Client: The target is the lactose/cellobiose-specific IIB subunit of a Bacillota PTS system: MKKILIACGSGVATSTVANQKISAYLDEHGFAGKYKIEQCQVSEVVEKSGNVDFCVSTTLVSGDVKCPVLAGLPLLTGVGLDKLYASILEEMQK

The starting antibody Fv is: VH: QVQLVQSGAEVKKPGSSVKVSCKASGGTSPVIIIHWVRQAPGQGLEYLGYIDIELDITNYNEKFKGRVTITADKSTSTAYMELSSLRSEDTAVYYCARVEWDSSGYAIWYWGQGTMVTVSS VL: DVVMTQSPLSLPVTLGQPASISCRSSQSFTAKGQPGSLYWFQQRPGQSPRRLIYKASNRASGVPDRFSGSGSGTDFTLKISRVEAEDVGVYYCMQTLDFPPTFGQGTKLEIK

In silico complex, binder last:
Amino acid sequence: MKKILIACGSGVATSTVANQKISAYLDEHGFAGKYKIEQCQVSEVVEKSGNVDFCVSTTLVSGDVKCPVLAGLPLLTGVGLDKLYASILEEMQK
Amino acid sequence: QVQLVQSGAEVKKPGSSVKVSCKASGGTSPVIIIHWVRQAPGQGLEYLGYIDIELDITNYNEKFKGRVTITADKSTSTAYMELSSLRSEDTAVYYCARVEWDSSGYAIWYWGQGTMVTVSS
Amino acid sequence: DVVMTQSPLSLPVTLGQPASISCRSSQSFTAKGQPGSLYWFQQRPGQSPRRLIYKASNRASGVPDRFSGSGSGTDFTLKISRVEAEDVGVYYCMQTLDFPPTFGQGTKLEIK
């Protein structure tokens, strides 16, 4: 069971959009029921990073982060999606 | 239903600036990113950059960095593209575009009607 | 930047006959052949680009089933099984694998 943290700079709507896309991708690629997603604000990432397997953040994360952090902006822009999804899949397989 | 409505055609002299607007409405995504693309007469498509309307985050094609400025008005869901130091080569139709997503989390691109900018002396 | 190369650049076709347009990328799309970053657009005379194919092979809503897309790696194809008069226009492929998005040069389809 993989734990995924999704962080966005300010909006719950942004985190929800990112969650929906990552969930759809993972479910379609054989990971349905094999992950849990928690959403947070970027200011909470350092605190929560010790309890998750990796983080996807749509903005820059600073500080002593205890997990890998993937740049999630492609989930909003539609540019670079294949590479981000490949990185997510790689983290799921570790 | 996604709609992108752009401002009207402009005729400009070399050395001046132009600012094109793009108002977004409809769609299912609460997050609005506006992409800008241009097409010179009889030519192909060329990408300029994007803006996240809510967060005011931009990225520019390096070819246009320093001449293109993309801004937004969150309250009206409107993006603006300004091109400075105009030359005759900047004569083109300028399009805005917006992304929506399919059920698998992949992007589908929707286009505005275009804005003709003519640069002539 | 990723370079997208289309062929042919001009494609005269007899009404009712098939048409095929090739797009080649300077970078390989995913190793698994699932190029979610490849698009085809149709631009009819005097109109803005219209979404046609996304994810290399998925028809956008409202696109007739005579249009199909295929390909993987660096090589992609748009096919029209039976060309109709309304299909006249310019067809562009686009990549969103890397920023900035880039387009093929366009293929002008005409009825001969």

Where do they meet?

Consultant: With each chain numbered sequentially, heavy-chain loops cover target Leu75, Leu76 and Thr77 and a helix bearing Val17, Lys21 and Glu28. Light-chain loops meet the target loop at Val79 and Gly80, and helical Asp82 and Lys83. All structures and outcomes here are computed, so experiments might tell a different story.

Client: What does light-chain Gly36→Ala do? This CDR-L1 glycine makes a backbone hydrogen bond to target Asp82.

Consultant: Predicted binding is stronger, and this candidate becomes the incumbent, the design that further swaps build on. Alanine only grazes Asp82, but light-chain Leu97 now rests against that residue, and light-chain Gln34 gains a hydrogen bond to target Tyr25. The benefit may come from the loops resettling.

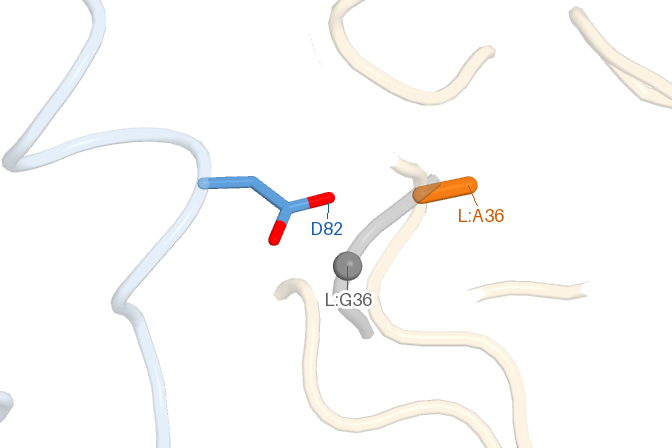
Light-chain Gly36→Ala beside target Asp82, with the old side chain gray, the new one orange and target residues blue. These views use one predicted model apiece and draw its polar contacts as dashes; the description keeps to bonds found in a majority of the models.

Client: And heavy-chain Trp101→Phe? The CDR-H3 tryptophan lies against target Lys21, Leu75 and Leu76.

Consultant: Predicted affinity is about the same, so tryptophan stays. Phenylalanine keeps Lys21 and Leu76, loses Leu75, and reaches target Gly78 and Leu81. A smaller aromatic ring apparently covers this largely nonpolar patch adequately.

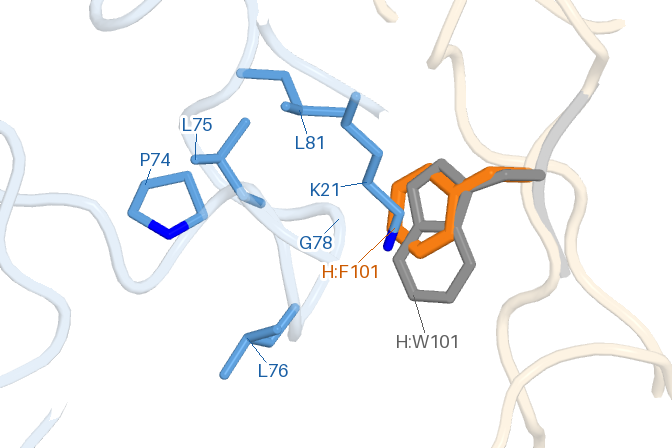
Heavy-chain Trp101→Phe among target Lys21, Leu75, Leu76, Gly78 and Leu81.

Client: What about heavy-chain Ile33→Val, where CDR-H1 touches target Leu76 and Thr77?

Consultant: The swap is predicted to be helpful and joins the incumbent. Valine touches the same residues, while light-chain Gln34 gains a hydrogen bond to target His29. The shorter side chain may fit more easily, though its own contacts don't explain the gain.

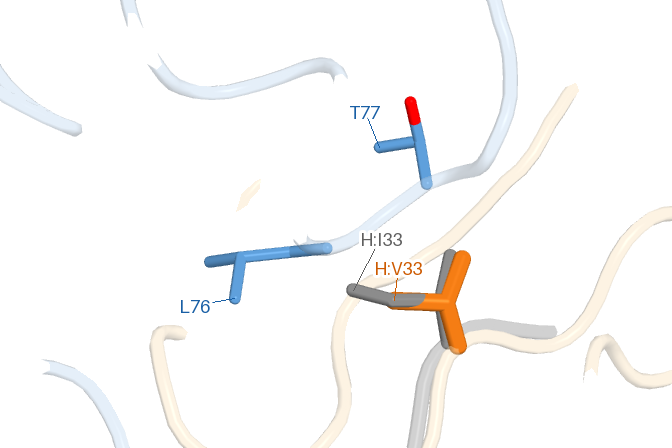
Heavy-chain Ile33→Val beside target Leu76 and Thr77.

Client: Heavy-chain Ser103, in CDR-H3, just brushes target Ala24. How does Ser103→Arg fare?

Consultant: It is predicted to be harmless, but the incumbent stands. Arginine is similarly peripheral to Ala24 and seems to find no partner for its charge.

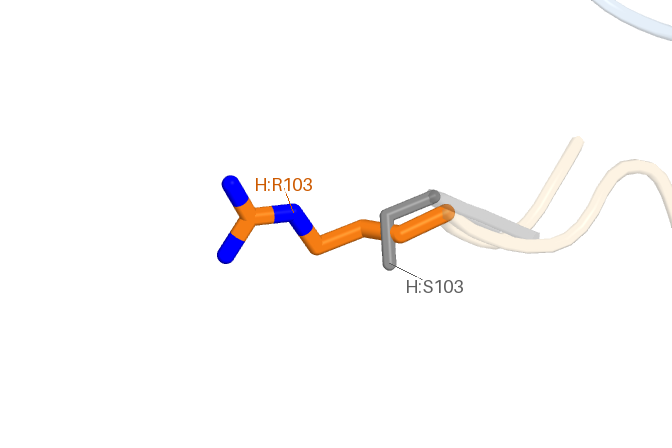
Heavy-chain Ser103→Arg, with no target residue near enough to draw.

Client: Light-chain Gln34, in CDR-L1, now hydrogen-bonds to target Tyr25 and His29. What happens with Gln34→Thr?

Consultant: Predicted binding hardly changes, and glutamine is kept. Threonine has no lasting target contact. Heavy-chain Tyr106 also loses its packing with target Tyr85, as does light-chain Thr30 with target Asp82. Glutamine's bonds may add little because water can satisfy the same groups.

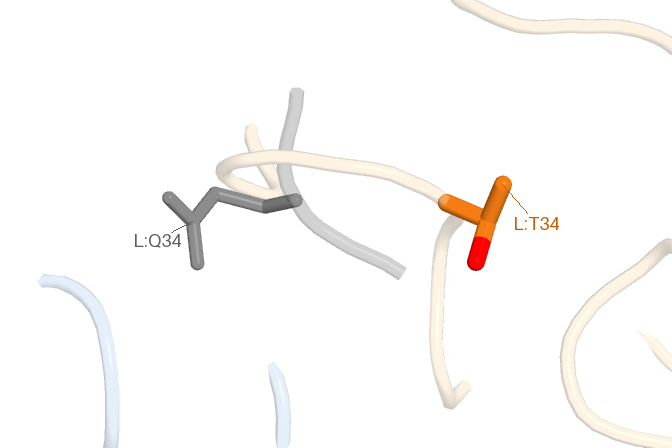
Light-chain Gln34→Thr, with the old binder overlaid on the new pose and no target residue near enough to draw.

Client: And heavy-chain Ser104→Asp? That CDR-H3 serine hydrogen-bonds to target Glu28.

Consultant: Predicted affinity decreases, so serine remains. Aspartate puts a negative charge beside Glu28, probably trading a hydrogen bond for repulsion. The light-chain contacts with target Asp82 also rearrange, and light-chain Gln34 loses its bonds to target Tyr25 and His29.

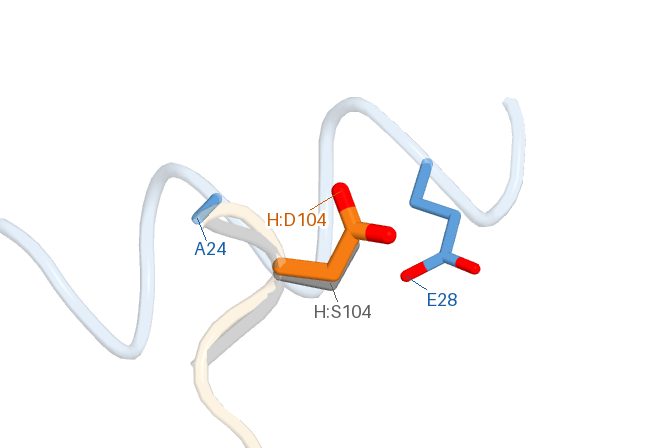
Heavy-chain Ser104→Asp near target Ala24 and Glu28.

Client: What of heavy-chain Ala107→Gln, where CDR-H3 skims target Gly78 and Leu81?

Consultant: This candidate's predicted binding is weaker, and it is set aside. Glutamine hydrogen-bonds to the Gly78 backbone, but heavy-chain Val33 and Trp101 lose target Leu76, and heavy-chain His35 loses its packing against target Thr77. The added bulk may wedge neighbouring surfaces apart.

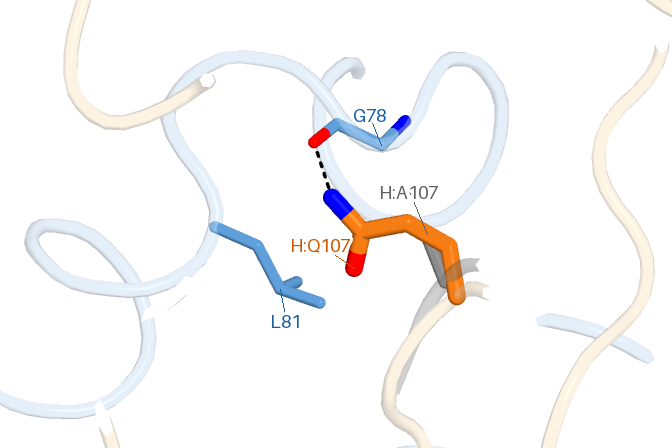
Heavy-chain Ala107→Gln beside target Gly78 and Leu81.

Client: Heavy-chain Asp52, in CDR-H2, scarcely reaches target Leu76. What does Asp52→Leu give?

Consultant: Predicted affinity increases, making this the incumbent. Leucine nestles against target Leu73, Leu76 and Thr77, a patch that likely suits hydrocarbon better than a carboxylate, which is costly to remove from water. That apparently outweighs some lost packing at heavy-chain Val33 and His35 and light-chain Thr30.

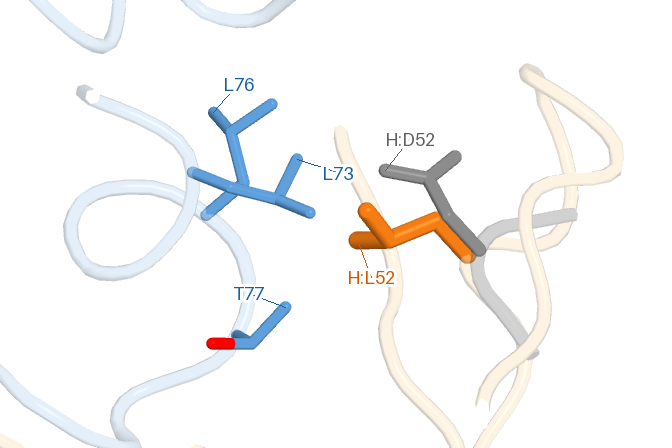
Heavy-chain Asp52→Leu with target Leu73, Leu76 and Thr77.

Client: How about heavy-chain His35→Leu? The CDR-H1 histidine hydrogen-bonds to the backbone of target Thr77.

Consultant: Predicted binding is far weaker, so histidine stays. Leucine finds no stable contact, and heavy-chain Val31, Leu52 and Ile57 lose target Leu76, Thr77 and Leu73, respectively. The histidine's bond, which a leucine side chain cannot make, probably positions the surrounding packing.

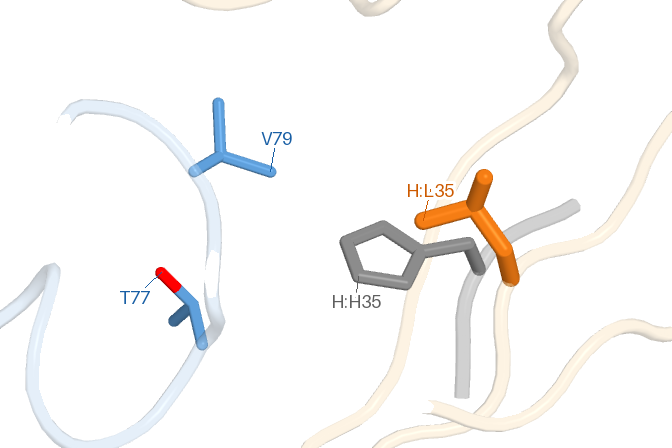
Heavy-chain His35→Leu near target Thr77 and Val79.

Client: And heavy-chain Val99→His, where CDR-H3 lightly touches target Thr77?

Consultant: It is predicted to be harmful and is dropped. The new histidine presses against Thr77 and bonds to its backbone, but heavy-chain His35 loses its own bond there, and heavy-chain Val31 and Val33 lose packing. The newcomer seems to displace a better arrangement.

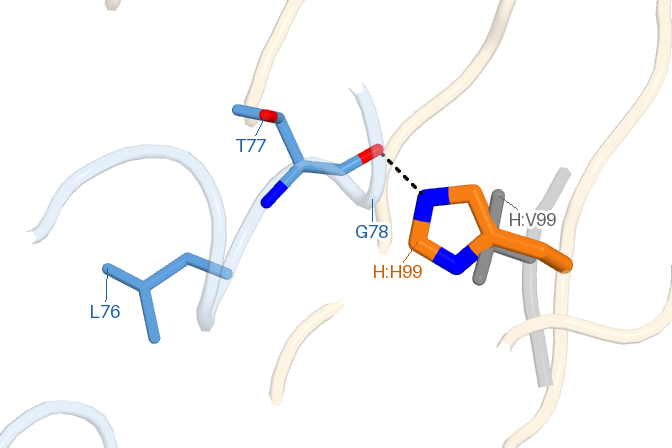
Heavy-chain Val99→His beside target Leu76, Thr77 and Gly78.

Client: Heavy-chain Trp101 now covers target Lys21, Leu75, Leu76, Gly78 and Leu81. What about Trp101→Ile?

Consultant: Predicted affinity decreases sharply, and tryptophan is retained. Isoleucine holds only Lys21, while heavy-chain Leu52 loses target Thr77 and light-chain Gln34 loses target Leu89. Since phenylalanine is tolerated in an earlier incumbent, the position likely needs a broad ring, with hydrophobicity alone falling short.

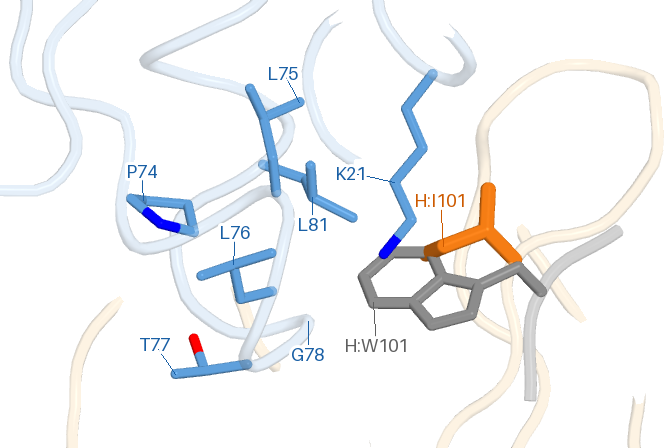
Heavy-chain Trp101→Ile among target Lys21, Leu75, Leu76, Gly78 and Leu81.

Client: What does heavy-chain Leu55→Ser do? This CDR-H2 leucine leans on target Thr14.

Consultant: Predicted binding holds steady, leaving the incumbent in place. Serine gives up Thr14 and only skirts target Ser10, suggesting that this edge contact contributes little.

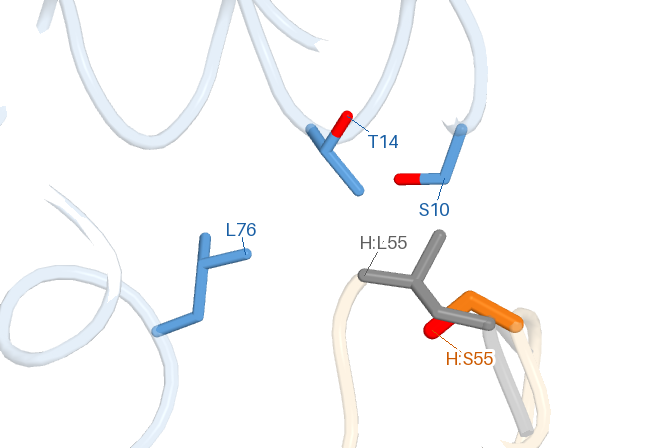
Heavy-chain Leu55→Ser near target Ser10, Thr14 and Leu76.

Client: And light-chain Thr30→Ser, where CDR-L1 grazes target Ala86?

Consultant: The swap is predicted to be harmless, though it isn't adopted. Serine has a marginal contact with target Asp82, and light-chain Gln34 comes away from target Leu89. Neither small hydroxyl side chain appears engaged enough to matter.

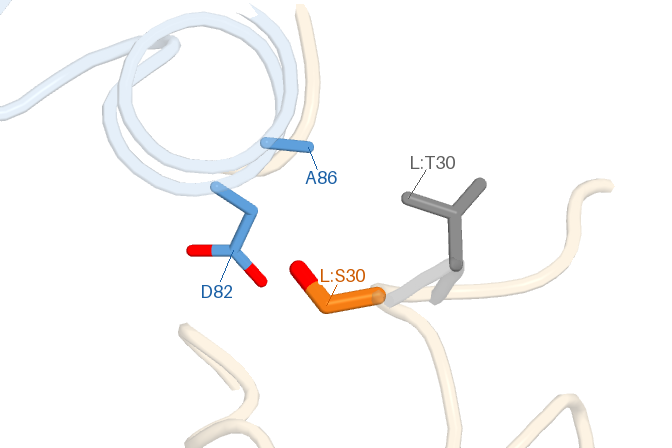
Light-chain Thr30→Ser near target Asp82 and Ala86.

Client: Light-chain Phe99, in CDR-L3, sits against target Val79. How does Phe99→Leu compare?

Consultant: There is little change in predicted affinity, so phenylalanine stays. Leucine still meets Val79, although light-chain Thr96 loses a hydrogen bond to the target Gly78 backbone. Nonpolar contact seems sufficient here, even without a ring.

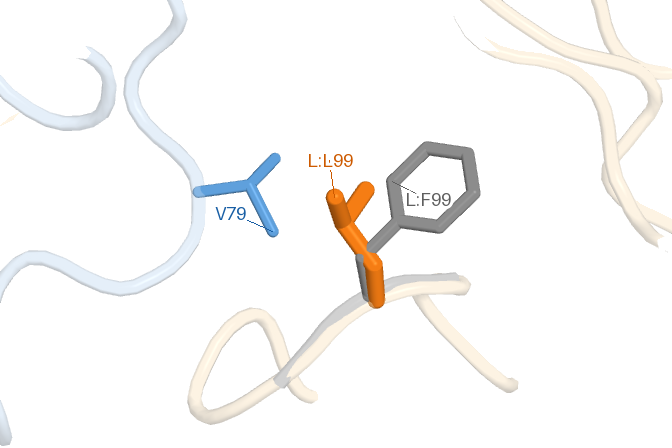
Light-chain Phe99→Leu beside target Val79.

Client: What about light-chain Pro101→Phe? That CDR-L3 proline also touches target Val79.

Consultant: Predicted binding is much weaker, and proline is kept. The candidate's modelled pose is too uncertain for its contacts to be read. A large ring might crowd the site, or losing proline might reshape the loop, but both are conjecture.

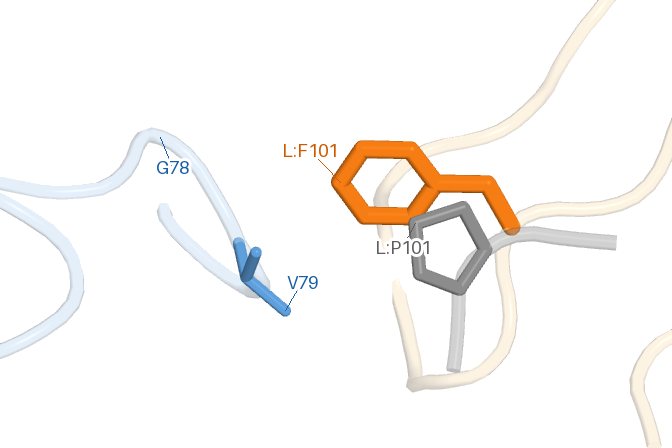
Light-chain Pro101→Phe near target Gly78 and Val79.

Client: Which candidate comes out best overall?

Consultant: The one combining light-chain Gly36→Ala with heavy-chain Ile33→Val and Asp52→Leu. Its predicted binding is far stronger than the starting design's, and its interface is modelled confidently. Its sequence is: VH: QVQLVQSGAEVKKPGSSVKVSCKASGGTSPVIVIHWVRQAPGQGLEYLGYILIELDITNYNEKFKGRVTITADKSTSTAYMELSSLRSEDTAVYYCARVEWDSSGYAIWYWGQGTMVTVSS VL: DVVMTQSPLSLPVTLGQPASISCRSSQSFTAKGQPASLYWFQQRPGQSPRRLIYKASNRASGVPDRFSGSGSGTDFTLKISRVEAEDVGVYYCMQTLDFPPTFGQGTKLEIK

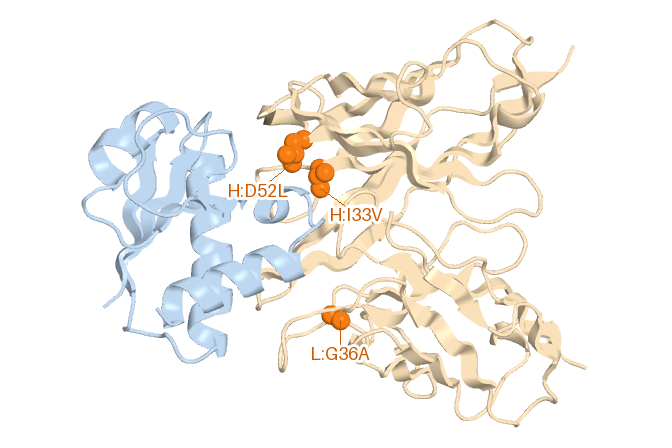
The whole final complex, with the target pale blue, the binder pale orange and side chains that differ from the start as orange spheres.

Client: So what does this target want from a binder?

Consultant: The predictions favor nonpolar cover around target Leu73 through Leu81: an aromatic ring at heavy-chain 101, leucine at heavy-chain 52 and compact valine at heavy-chain 33, with heavy-chain His35 bonding to the target Thr77 backbone. Against target Val79, they favor light-chain Pro101 and accept phenylalanine or leucine at light-chain 99. They also prefer alanine at light-chain 36, and serine at heavy-chain 104 facing target Glu28. Light-chain Ser37 and Asp98 pair with target Asp82 and Lys83, though no swap tests their worth.

Heavy-chain 55 and 103 and light-chain 30 and 34 look tolerant. The predictions argue against negative charge beside target Glu28, losing the heavy-chain 101 ring or His35 bond, and placing larger polar residues at heavy-chain 99 or 107, where a new hydrogen bond comes at the expense of existing contacts.